# Reshaping a minibinder for an Hsp20/alpha crystallin family protein

Our target is an Hsp20/alpha crystallin family protein from a Limisphaerales bacterium.

Target sequence: MSQGSASSPQSNNHLTKKVEPAQPVWEPNVDVYVADQCIVIKAEIAGLQRDQLEVLIEGERIIRIRGYRTDICRPPGCRFLMMNISYGPFERVVELPPGYDLTMAKAVYVNGFLQISVPPLPNTTPKNRKTKKSPTKK

Starting binder sequence: GADDRWFAYFKRGEDGNQYKAPIMPFDEDNLDEILDYLEELRDDGLFRIIRMILRDAEEYADDPEVLEAIRERAEELLAEE

Predicted starting complex, target first:
Amino acid sequence: MSQGSASSPQSNNHLTKKVEPAQPVWEPNVDVYVADQCIVIKAEIAGLQRDQLEVLIEGERIIRIRGYRTDICRPPGCRFLMMNISYGPFERVVELPPGYDLTMAKAVYVNGFLQISVPPLPNTTPKNRKTKKSPTKK
Amino acid sequence: GADDRWFAYFKRGEDGNQYKAPIMPFDEDNLDEILDYLEELRDDGLFRIIRMILRDAEEYADDPEVLEAIRERAEELLAEE
């Protein structure tokens, strides 16, 4: 008989009912900019351990940043007086404009920021045209 | 810690459009994983990524022994190109 509902903000937040995704996902803040001909995605995700971050490339222009963040500094038995930092699963999807080579992307995580740099596609126009071609065999 | 610097270098996997790159700080604890990834990149013919790793290690690896190990292996593999 321990039905002490510890502060369910749900009763105050009628707008957070249902229709929510099956897995709550918070989204890191992200800036996207161009510098030194590279496009850069900069995401604010402090407090990750190495195995809590995943960066995926999907197709030719999509980068998916996902993972989960745990509160490793939380003492057991603490009482919150304010609780606004997001924890748990996160995901952010970014679609890049054409012209960038995702197969040469590089990610750096430092100081709580993830920075993904994507260089432009190489200049392949003259050679691509010359190598356009079909195998003559079946 | 948020004060560690981690790098990930991407390559496309064989079985799809989606892949996850290993994340590796340039330090002694991760050195073996870095060296293994360099060999994997060589096996895949991805020498441009090996050069990228070497350049970043030269800039960001603080431990001279870690840097030298990465440099020696990367240059050895690049000579196979």

Every structure and outcome we discuss is computed by a structural model: plausible, but not confirmed by experiment.

## 1. N30S

We begin in the binder's first helix with N30S, which gives a predicted gain over the starting design. Asparagine hydrogen-bonds to target R50, and the shorter serine does too. Elsewhere, binder N17 loses a backbone hydrogen bond to target G59, so the contacts don't explain the improvement. This variant becomes our reference, the best design so far, on which the next is built.

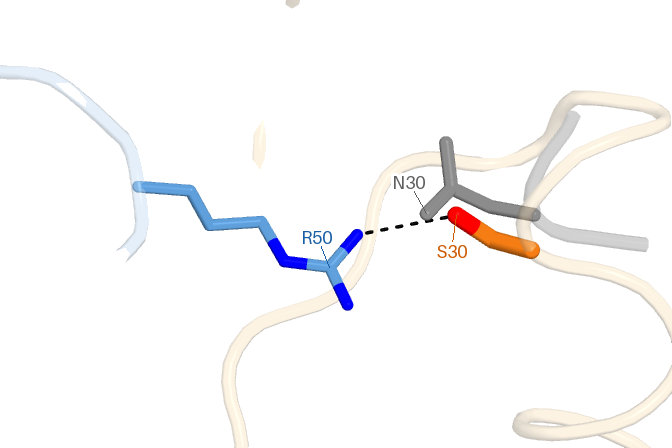
N30S beside target R50, with the old side chain in gray, the new one in orange and the target in blue. Dashes in these pictures mark polar contacts in a single prediction; the discussion ignores those that don't recur across predictions.

## 2. Q18N+M24F

Now we pair Q18N, in the second strand, with M24F, in a loop, and the variant comes out ahead in the prediction. Glutamine lies against target L56 and E58 and hydrogen-bonds to E58, whereas asparagine only grazes target I57. At position 24, either side chain just brushes target R50. These contacts offer no clear reason for the gain, and we can't credit either mutation alone. Both carry forward.

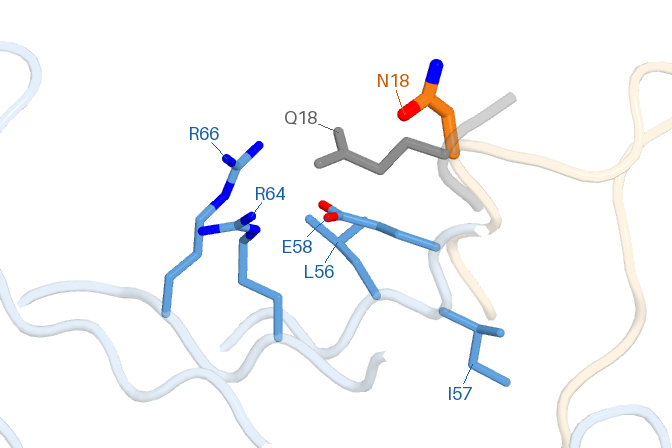
Q18N with target L56, I57, E58, R64 and R66.

## 3. Y9Q

Y9Q, just past the first strand, brings a large predicted loss. Tyrosine rests on target K106; with glutamine, the model cannot place the binder reliably. An aromatic ring offers a broad surface to lysine's hydrocarbon stem, which a flexible amide probably can't replace. We keep Y9.

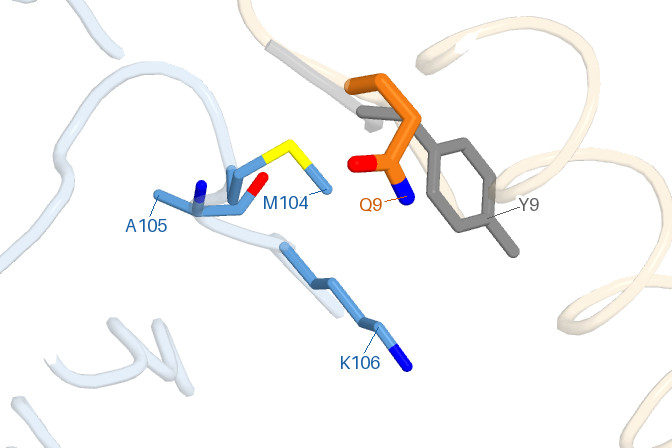
Y9Q near target M104, A105 and K106.

## 4. A79G

In the third helix, A79G leaves the prediction essentially unchanged. Neither residue has a lasting contact with the target. Binder W6 loses touch with target L53, apparently at little cost. The reference stays as it is.

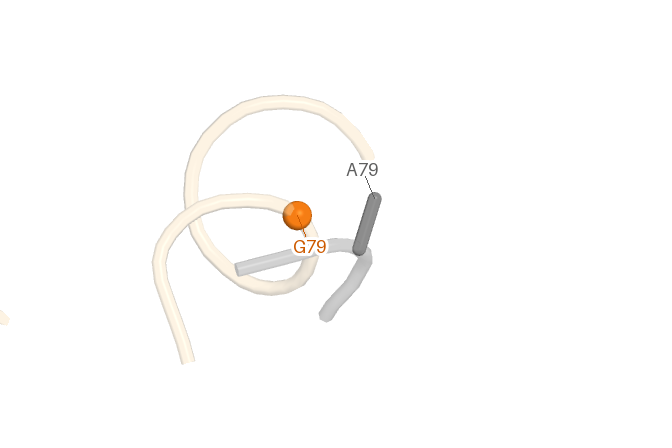
A79G, with no target residue near enough to show.

## 5. K20L+D56N

K20L in the second strand, together with D56N in the second helix, is predicted to bind much worse. In the reference, binder K20 lies along target E54 and L56, forming a salt bridge with E54, while binder D56 forms another with target K106. The variant removes both binder charges and has no dependable placement. Losing that charge pairing is a likely cause, though we can't divide the blame. Neither mutation stays.

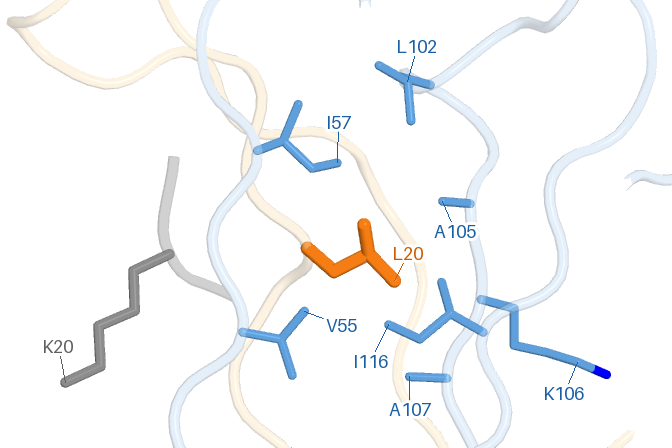
K20L, with the variant laid onto the reference pose, shown with target V55, I57, L102, A105, K106, A107 and I116.

## 6. R5K+F10E

The loop mutations R5K+F10E, flanking the first strand, are computed to be strongly unfavorable. Binder R5 covers target V108 and V110. Binder F10 nestles among target V55, I57, A105, K106 and A107, with a backbone hydrogen bond to A105. After the mutations, no convincing complex emerges.

Lysine preserves arginine's charge, whereas glutamate brings a charge into a largely hydrophobic patch. That makes F10E the likelier culprit, but only by inference. We discard both.

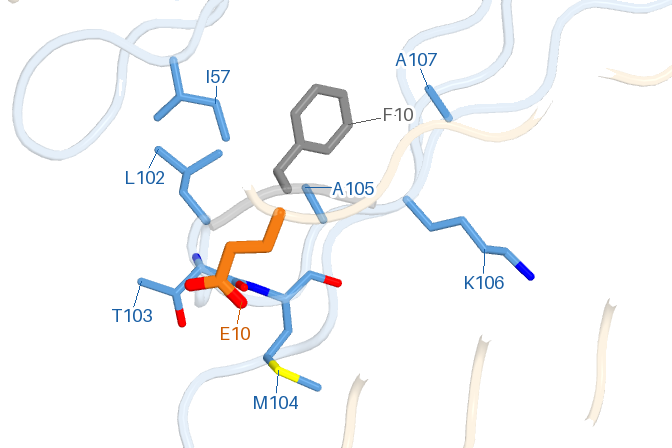
F10E, superimposed on the reference pose, among target I57, L102, T103, M104, A105, K106 and A107.

## 7. W6Y

Within the first strand itself, W6Y underperforms in silico. Tryptophan spans target L48, Q49, R50, L53 and Y109. Tyrosine keeps the backbone hydrogen bond to Y109, but its side chain reaches only R50 and Y109. The smaller ring seems to cover too little of this surface, even with a salt bridge gained between binder E33 and target R50. W6 remains.

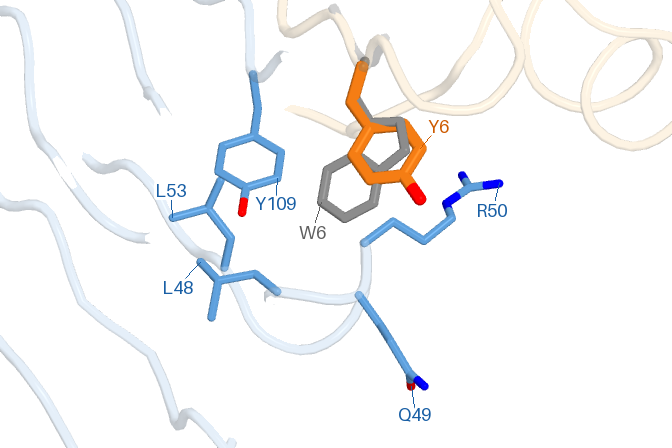
W6Y against target L48, Q49, R50, L53 and Y109.

## 8. P25V+A79S

Combine P25V in a loop with A79S in the third helix, and the design comes out behind in the prediction. Proline sits against target R50, which valine only skims, and position 79 stays clear of the target. Proline's rigid ring may hold the loop in place, although we can't exclude an effect of serine on the helix. The reference stands.

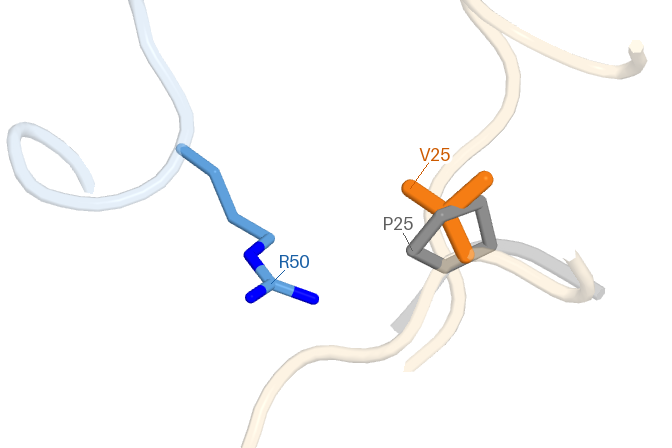
P25V next to target R50.

## 9. A8G

Back in the first strand, A8G is computed to be favorable. Both residues make the same backbone hydrogen bond with target A107, so the differences lie around them. Binder Y19 gains contact with target T103, and binder E33 forms a salt bridge with target R50. Meanwhile, binder W6 slips off target L53, and binder F10 and R12 lose hydrogen bonds to the target backbone at A105 and G59, respectively.

Perhaps removing the methyl group lets the binder settle differently, but this mixed exchange gives no simple explanation. G8 joins the reference.

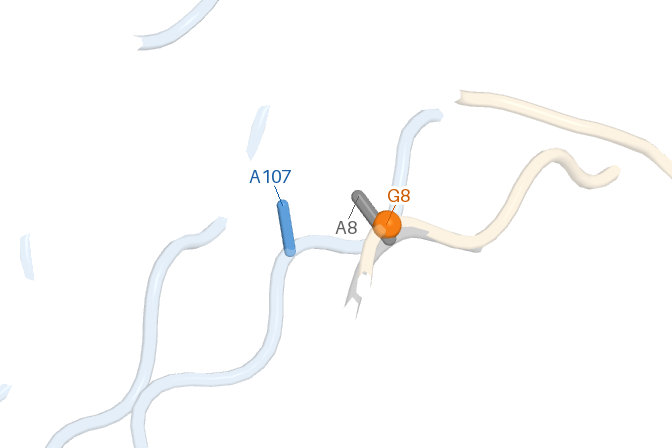
A8G opposite target A107.

## 10. F24W

Enlarging a loop aromatic with F24W produces a predicted loss. Phenylalanine has only a glancing contact with target R50, and tryptophan maintains none at all. The bigger ring may fit the loop poorly, but so faint a contact tells us little. We retain F24.

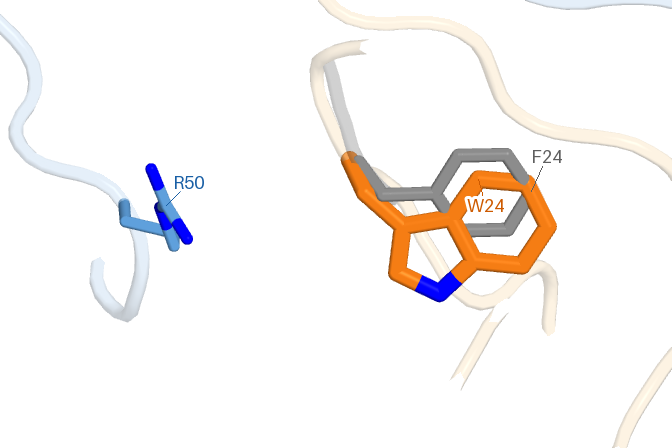
F24W with target R50.

## 11. R5Y+G8D

R5Y+G8D, in the opening loop and first strand, falls far behind in the prediction. In the reference, binder R5 lies over target V108 and V110, and binder G8 pairs with the backbone of target A107. The variant's position is too uncertain for us to read new contacts. Aspartate might crowd a charge against the paired strands, or tyrosine might fit the valines poorly. Both mutations are dropped.

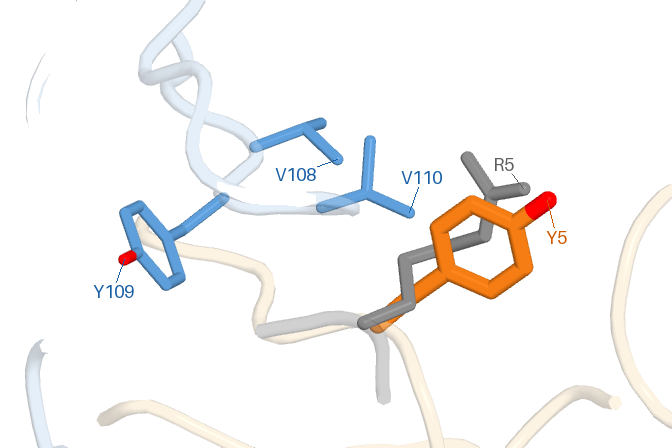
R5Y alongside target V108, Y109 and V110.

## 12. R48V

Moving to the second helix, R48V is predicted to bind worse. Valine still touches target M104, as arginine does, but binder Y19 loses its packing against target I57 and T103. The long arginine may help position its neighbors, and beta-branched valine is generally less comfortable in a helix. Notice that a mutation can preserve its own contact while others change. R48 stays.

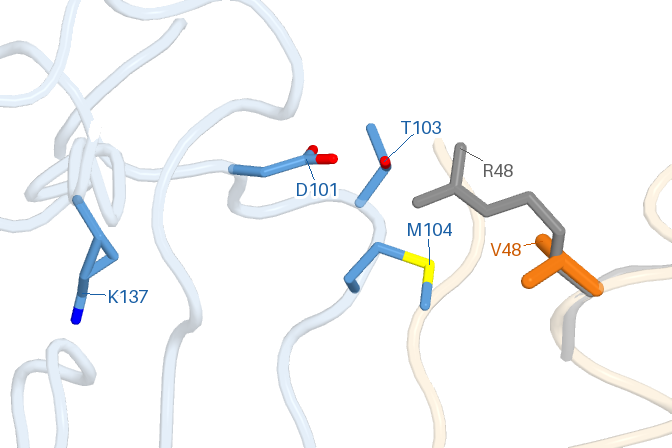
R48V with target D101, T103, M104 and K137.

## 13. Y19V

Y19V, in the second strand, is computed to be unfavorable. Tyrosine leans on target I57 and T103, and its backbone hydrogen-bonds to I57. Valine loses that bond and makes only marginal contact with target V55, L56 and I57. Although valine generally suits strands, it appears too short to secure this one against the target. We keep the tyrosine.

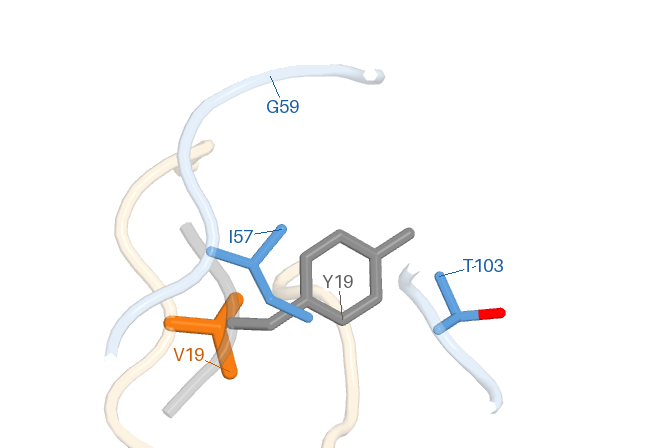
Y19V near target I57, G59 and T103.

## 14. D4Y

Near the binder's N-terminus, D4Y underperforms in silico by a wide margin. Either residue only brushes target Y109, V110 and N111. Farther away, binder R5 loses its packing against target V108, as does binder D56 against target K106. That suggests a shift across the interface, though the local contacts don't account for so large a loss. D4 is retained.

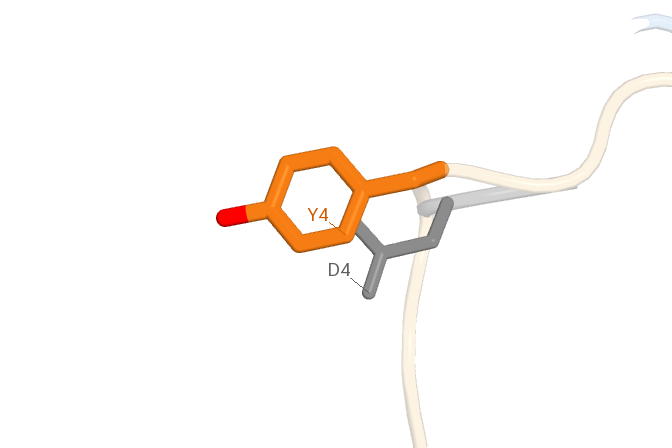
D4Y, with no target residue within drawing distance.

## 15. N18H+D56N

With N18H in the second strand and D56N in the second helix, we see a large predicted loss. In the current reference, binder N18 touches target E58, and binder D56 makes its salt bridge to target K106. The model finds no trustworthy arrangement for the variant.

Both variants containing D56N behave this way, which points toward that salt bridge, although each carries another mutation. We adopt neither change.

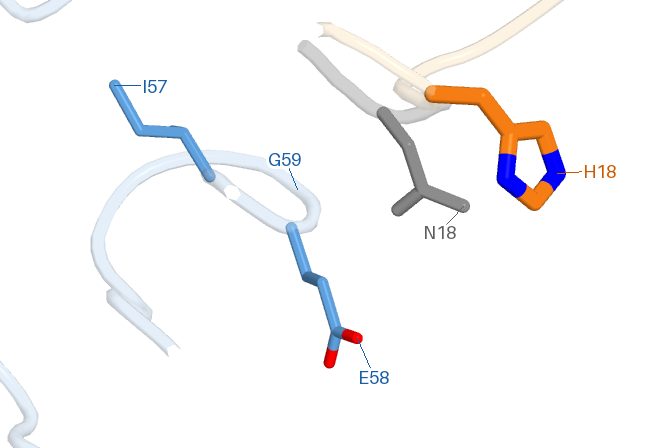
N18H, overlaid on the reference pose, beside target I57, E58 and G59.

## 16. D27N+I49N

D27N in a loop, plus I49N in the second helix, outperforms the reference in silico. Position 27 has no persistent target contact before or after. At position 49, isoleucine scarcely reaches target T103, while asparagine hydrogen-bonds to its backbone. Binder F10 and R12 also gain contact with T103 as binder Y19 gives it up, and binder W6 regains target L53.

Satisfying a backbone polar group is an appealing explanation, but D27N could contribute indirectly. Both mutations are kept.

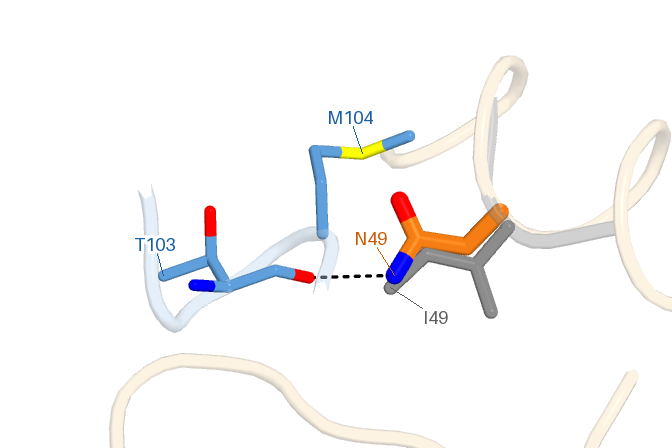
I49N with target T103 and M104.

## What the predictions favor

The best design carries A8G+Q18N+M24F+D27N+N30S+I49N. It is predicted to bind far better than the start, with a confidently modelled interface.

Its sequence is: GADDRWFGYFKRGEDGNNYKAPIFPFNEDSLDEILDYLEELRDDGLFRNIRMILRDAEEYADDPEVLEAIRERAEELLAEE

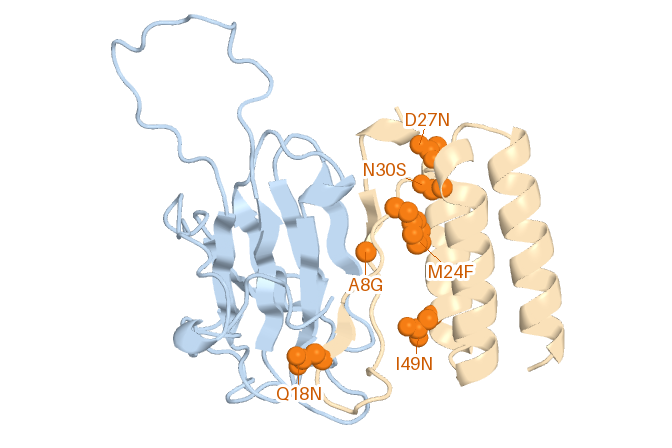
The whole final complex, with the target in pale blue, the binder in pale orange and side chains that differ from the start as orange spheres.

So what does this target want? First, the predictions favor backbone pairing on two sides: binder W6 and G8 with target Y109 and A107, and binder Y19 and A21 with target I57 and V55. They prefer glycine to alanine at binder position 8, and large aromatics at W6, Y9 and Y19. Binder F10 probably belongs with those aromatics, though it changes only in a paired mutation.

Second, they favor matched polar groups around that core. Binder K20, E33 and D56 meet opposite charges on target E54, R50 and K106. Small polar side chains at binder S30 and N49 hydrogen-bond to target R50 and the T103 backbone, while the long binder R48 lies against target M104.

Finally, they argue against shrinking the binder's interface aromatics or R48, and against tyrosine at position 4 or tryptophan at 24. With less certainty, because the mutations come in pairs, they also discourage acidic residues at binder positions 8 and 10, replacing P25, and neutralizing K20 or D56.